# Changing a nanobody against inosine-5-monophosphate dehydrogenase

The target is inosine-5-monophosphate dehydrogenase from Betaproteobacteria.

Target sequence: MPMRKVGDVIRGQTVVTAARTLSVFEASKKMAQARVGAIMVVEGERLTGLFTERDALNRVLATGLDPTRTTLADVMTTTLQTIDAEQPLGHAMHLMFEGGFRHVPVVKGDRPIGMVSARDALGTEMIAFEQELEQRASITELL

Starting nanobody, numbered sequentially rather than by an antibody scheme: QVQLQESGGGLVQPGGSLRLSCAASGTIISLSFMGWYRQAPGKERELVASINESGSANYAESVEGRFTISRDNVKNTLYLQMNSLKPEDTAMYYCRDADRDSWGQGTQVTVSS

A model of the two together, with the target as the first chain:
């Protein structure tokens, strides 16, 4: 079985980004409409931060900040682990497991080109596992 | 395990100043979303100030212009400089790491003439 790459998981993704001056409220609406658990914060084309559903819960709602008056710059995570498209998916999963986070931005240089989530990574591995089981079942039937 | 320990509270006259400190272990405050909260008797705990990794700070309206949140990354210590203190600032003040939902034990600030 060939090892799956990060590029395979993100193929065809729409890259969802926001400026650092966007409000948490507007960013949350954009995330909900795009059905993503995290939004990448950029200056021009350069990735500068990440804002996740977990950040929205912990840094905004549970902290008691007003989402309409709080900008992404105020609450975004700025110390990021990133990955490139040529690296194995297993490496992205390792970063998320060891770091306790659920999203890894995929970059080319400083430019975001996609994002791997723990849910997407798990779903991809489950599909590969099911295909292996089907292949093994087919071999058993020939015997 | 995260541990946060506040200090620097006390009794002060209206118009006075105090600097609160929060010494942290088990977490790196320069990589965390940190905040100060306060709770007066009979009231709900409220956010006073917060600061993210890049140093962007937010303040409650009631303290803006009078209080300053800051940190010393070498000492791994969060600060709250409180100037122009008023009787309504009397409360127990708590340090919090929002990313780990960890709280200190609190330090009492009493502003009384």
């Amino acid at each position: 079985m060939p090892m799956r790459k990060v590029g395979d998981v993100i193929r065809g993704q729409t890259v969802v980004t926001a400026a650092r001056t966007l409000s948490v409220f507007e960013a949350s609406k954009k995330m909900a409409q795009a059905r993503v658990g995290a939004i990448m914060v950029v200056e021009g084309e350069r990735l500068t931060g990440l804002f996740t559903e977990r950040d929205a819960l912990n840094r905004v709602l549970a902290t008691g900040l007003d989402p309409t008056r709080t900008t992404l710059a105020d609450v975004m995570t700025t110390t990021l682990q990133t990955i490139d498209a040529e690296q194995p998916l297993g490496h992205a999963m390792h970063l998320m497991f060891e770091g306790g986070f659920r999203h890894v931005p995929v970059v080319k240089g400083d430019r975001p080109i996609g994002m791997v989530s723990a849910r997407d990574a798990l779903g991809t591995e489950m599909i590969a596992f099911e295909q292996e089981l089907e292949q093994r079942a087919s071999i058993t039937e020939l015997l | 395990q995260v541990q946060l320990q506040e200090s620097g509270g006390g009794l002060v006259q209206p118009g006075g100043s105090l600097r609160l400190s929060c010494a942290a272990s088990g977490t790196i405050i320069s990589l965390s979303f940190m905040g100060w909260y306060r709770q007066a008797p009979g009231k709900e705990r409220e956010l006073v100030a917060s600061i993210n990794e890049s140093g962007s700070a937010n303040y409650a309206e009631s303290v803006e212009g009078r209080f300053t949140i800051s940190r010393d990354n070498v000492k791994n210590t969060l600060y709250l400089q409180m100037n122009s203190l008023k009787p309504e600032d009397t409360a127990m003040y708590y340090c919090r790491d929002a990313d780990r939902d960890s709280w200190g034990q609190g330090t009492q600030v009493t502003v009384s003439s």

All structures and binding changes here are computed rather than measured, and reflect how a structure prediction model rates each variant's interface.

1. What does E53Q do in the nanobody's CDR2 loop? Result: predicted binding is far weaker than for the starting design, which remains the baseline. Glu53 forms a salt bridge with the target's Arg59, whereas the glutamine variant cannot be placed reliably on the target. The two side chains are similar in size, so the lost negative charge is the likely cause.

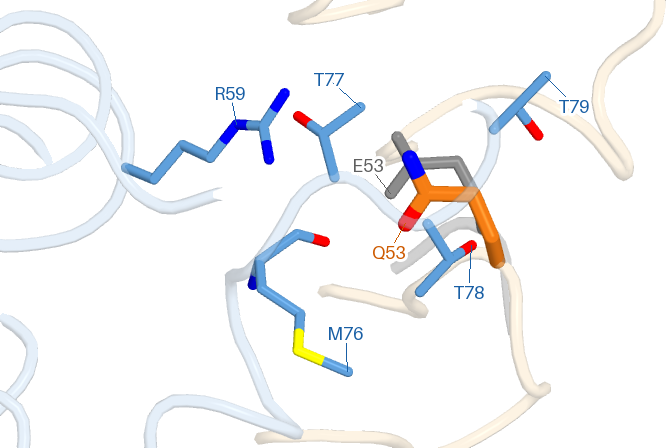
E53Q, with the old side chain in gray, the new one in orange, and target residues Arg59 and Met76 to Thr79 in blue. Only one of the repeated predictions is pictured each time, with dashes for its possible hydrogen bonds; the text follows the consensus of the predictions, so the two can differ.

2. What about E53D at the same position? Result: the variant ranks higher and becomes the baseline. The shorter acid gives up the salt bridge to Arg59 and settles against Thr77 and Thr78 in a target loop, hydrogen bonding to the Thr78 side chain and the backbone of Thr78 and Thr79. The nanobody's Tyr37 and Asn52 also gain hydrogen bonds, to the target's Thr63 and Met76 backbone respectively. This network apparently outweighs the salt bridge.

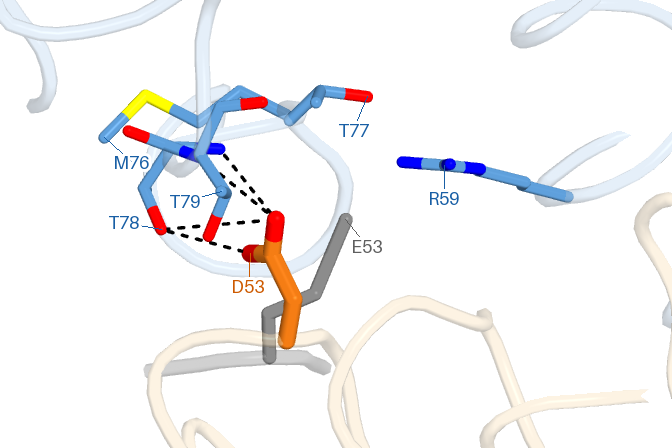
E53D beside the target's Arg59 and Met76 to Thr79.

3. How does the neighboring CDR2 change S54G fare? Result: predicted affinity increases, and Gly54 is carried forward. Serine rests against the target's Thr78, while glycine hydrogen bonds to it through the backbone. The nanobody gains further bonds from Asp53 to Thr79 and from its own Asn58 to Asp74. With no side chain and more backbone freedom, glycine may let the loops fit together more closely.

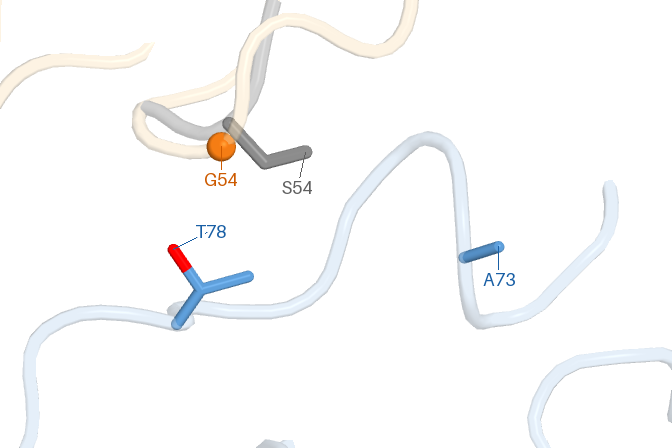
S54G with the target's Ala73 and Thr78.

4. What happens with G54R? Result: the design ranks far lower, so Gly54 stays. The baseline's backbone bond to the target's Thr78 gives way to a complex too uncertain to interpret. Arginine's bulk or its more restricted backbone may be at fault.

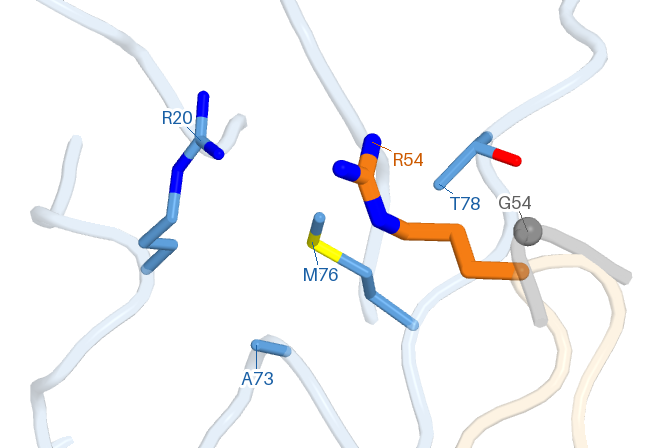
G54R among the target's Arg20, Ala73, Met76 and Thr78.

5. How does D99Q in CDR3 compare? Result: it is predicted to bind much more weakly and is dropped. Asp99 forms a salt bridge with Arg59 on a target helix, although it also lies near the target's negatively charged Asp55. Gln99 only grazes Arg59, and the nanobody's Asp53, Ser56 and Asn58 each lose a hydrogen bond to a target side chain. The salt bridge seems worth more than any relief from repulsion.

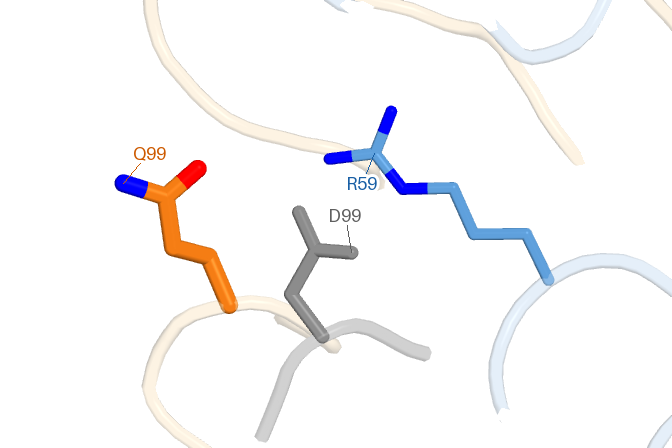
D99Q next to the target's Arg59.

6. What does the CDR2 pair D53S+S56G do? Result: predicted affinity decreases sharply, and neither change is kept. In the baseline, Asp53 bonds to the target's Thr78 and Thr79, and Ser56 to its Asp74. With both replaced, no dependable binding arrangement emerges, and this step cannot divide the blame.

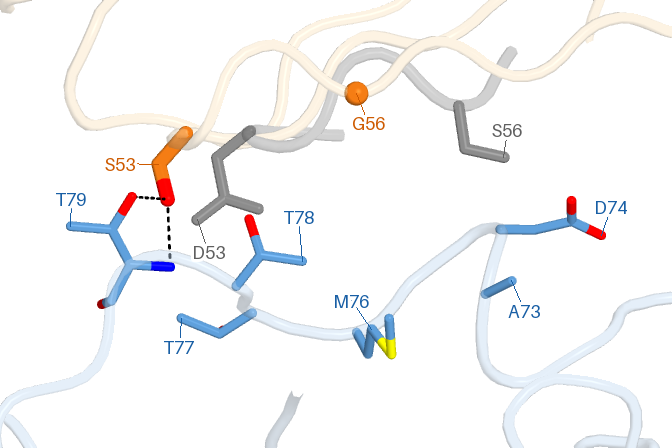
D53S+S56G with the target's Ala73, Asp74 and Met76 to Thr79.

7. And D53N on its own? Result: it ranks far below the baseline, leaving Asp53 in place. Asparagine has nearly the shape of aspartate, yet the model finds no convincing way to dock it. A charged carboxylate probably accepts hydrogen bonds from the target's Thr78 and Thr79 better than a neutral amide does.

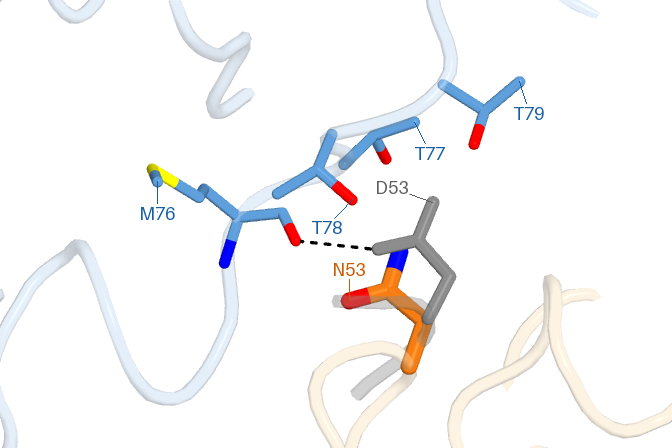
D53N alongside target residues Met76 to Thr79.

8. What is the effect of F33Y in CDR1? Result: predicted binding is weaker, so Phe33 remains. Both rings lie against the target's Arg59 and Val75, but the nanobody's Leu47 and Arg96 lose contacts with Thr63, and its Asn58 loses the bond to Asp74. Making room for the added hydroxyl may shift the binder.

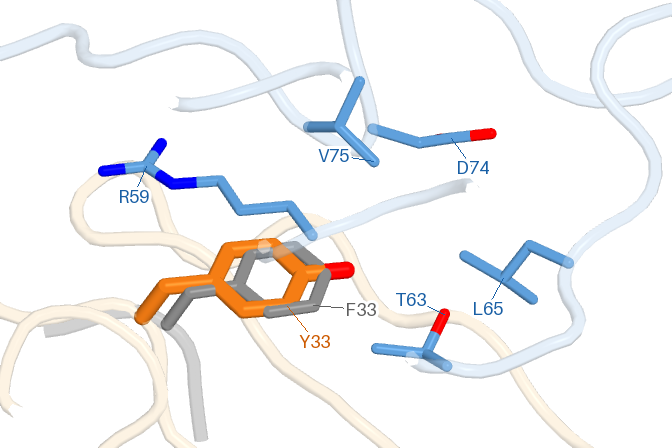
F33Y with the target's Arg59, Thr63, Leu65, Asp74 and Val75.

9. Back in CDR2, how does G54P do? Result: predicted affinity decreases greatly, and the baseline holds. Proline touches the target's Thr78 but lacks glycine's backbone bond to it, and the nanobody's Ser56 and Asn58 lose their bonds to Asp74. Proline has no backbone NH and a rigid ring, either of which could upset this loop.

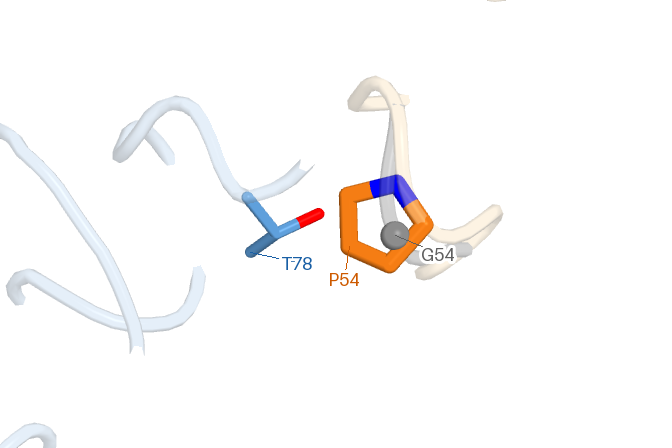
G54P beside the target's Thr78.

10. What does G54N bring? Result: the variant is predicted to bind far more weakly and is set aside. Asparagine also trades the backbone bond to the target's Thr78 for simple packing. The two bonds gained elsewhere in step 3 disappear, suggesting that glycine helps position nearby CDR2 residues.

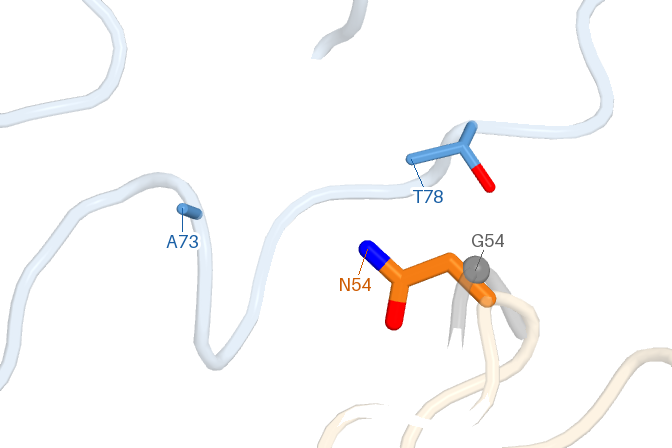
G54N near the target's Ala73 and Thr78.

11. How does S56N+A98V, spanning CDR2 and CDR3, compare? Result: it is predicted to bind more tightly, and both changes join the baseline. Ser56 bonds to the target's Asp74, whereas the longer Asn56 bonds to Arg20 and leans on Ala73. Residue 98 only skims the target helix as either alanine or valine, and the nanobody's Leu47 and Arg96 lose contacts with Thr63. The contacts point toward Asn56, but neither change is tested alone, so neither can take the credit.

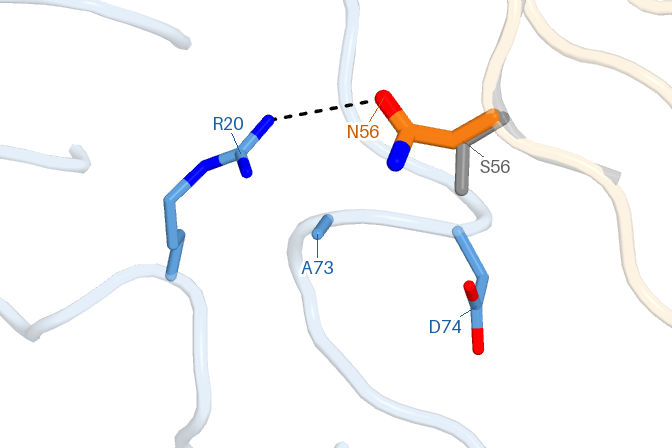
S56N with the target's Arg20, Ala73 and Asp74.

12. What follows from N52D in CDR2? Result: predicted binding is much weaker, and Asn52 is retained. Asn52 sits against the target's Asp74 and bonds to the backbone of Ala73 and Met76, while the aspartate variant has no trustworthy placement. The change removes a hydrogen bond donor and would bring two acids together, both plausible causes.

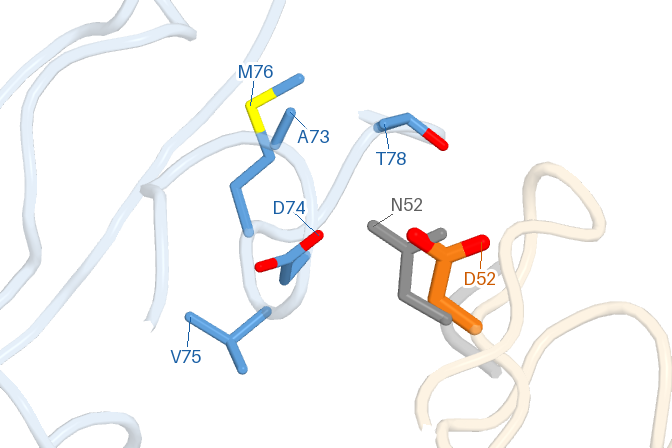
N52D beside target residues Ala73 to Met76 and Thr78.

13. What about A57T, also in CDR2? Result: it ranks about level with the baseline, which keeps Ala57. Either side chain only brushes the target's Asp74, so there seems little to gain or lose.

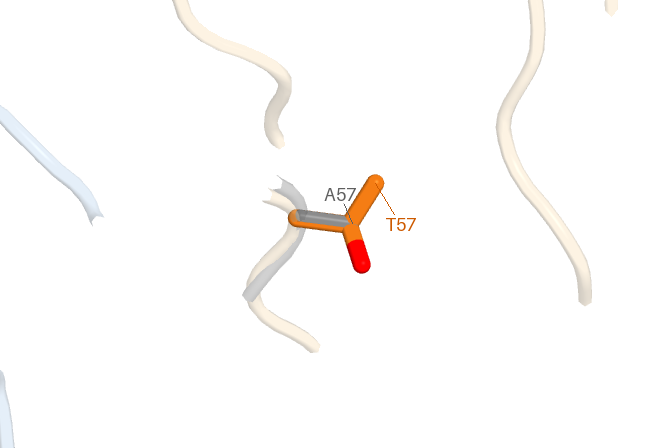
A57T, with no target residue close enough to be drawn.

14. How does F33Y+G54Q, across CDR1 and CDR2, fare? Result: the pair ranks far lower and is discarded. Tyr33 keeps the ring's contacts with the target's Arg59 and Val75. Gln54 bonds to the target's Arg20 and touches Thr78, but glycine's backbone bond is gone. Earlier steps make both changes suspect, though their shares here are unknown.

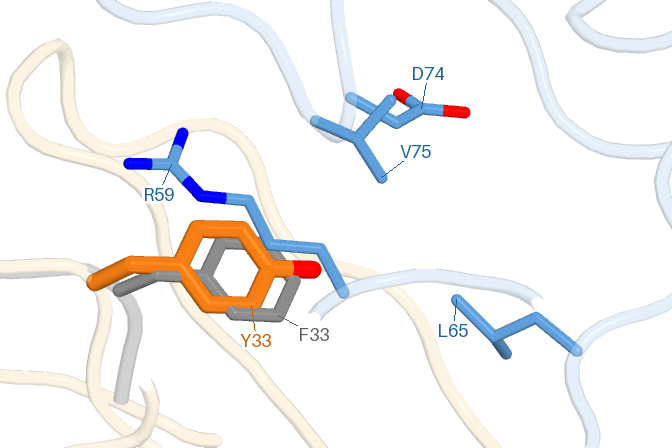
F33Y among the target's Arg59, Leu65, Asp74 and Val75.

15. What does L31R do in CDR1? Result: predicted affinity is essentially unchanged, and Leu31 stays. Leucine lies against the target's Thr79, while arginine makes no consistent contact, which suggests that this packing contributes little.

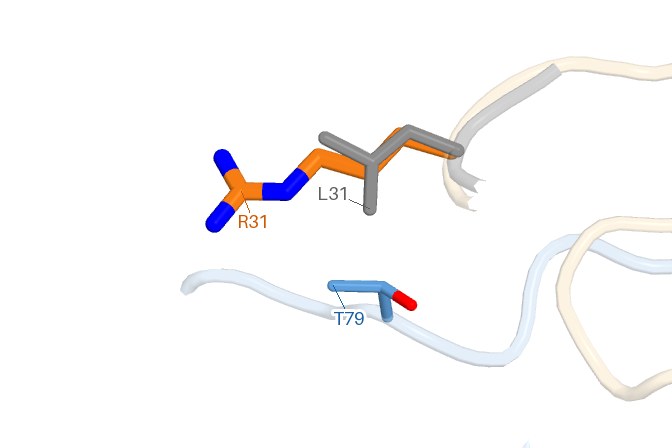
L31R with the target's Thr79.

The best design overall is E53D+S54G+S56N+A98V, which ranks far higher than the start and has a confidently predicted interface.

Final sequence: QVQLQESGGGLVQPGGSLRLSCAASGTIISLSFMGWYRQAPGKERELVASINDGGNANYAESVEGRFTISRDNVKNTLYLQMNSLKPEDTAMYYCRDVDRDSWGQGTQVTVSS

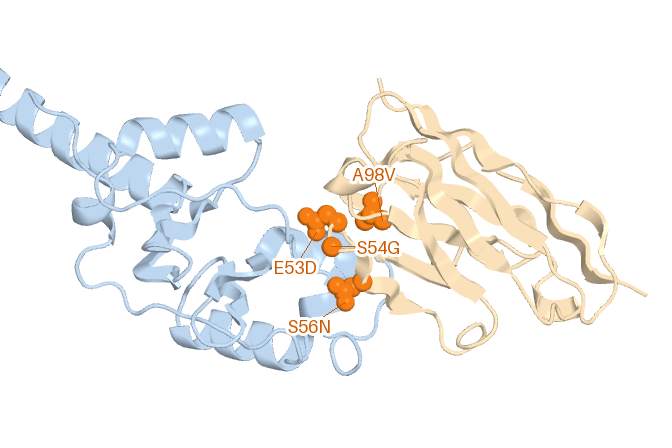
The final complex, with the target in pale blue, the nanobody in pale orange, and side chains that differ from the start as orange spheres.

Against this target, the predictions favor a largely polar interface led by CDR2, which follows the target from Ala73 to Thr79. The binder does best with an amide at 52 to bond to the target's backbone, a short acid at 53 for the threonines, and glycine at 54. Its Asn58 bonds to Asp74, and Asn56, favored together with Val98, reaches Arg20. Outside CDR2, the predictions prefer phenylalanine at 33 against the target's Arg59 and Val75, and an acid at 99 to pair with Arg59.

Binder positions 31 and 57 each tolerate the one change tried. The predictions argue against neutralizing 53 or 99, placing an acid at 52, adding a hydroxyl to the ring at 33, or putting a larger or more rigid residue at 54.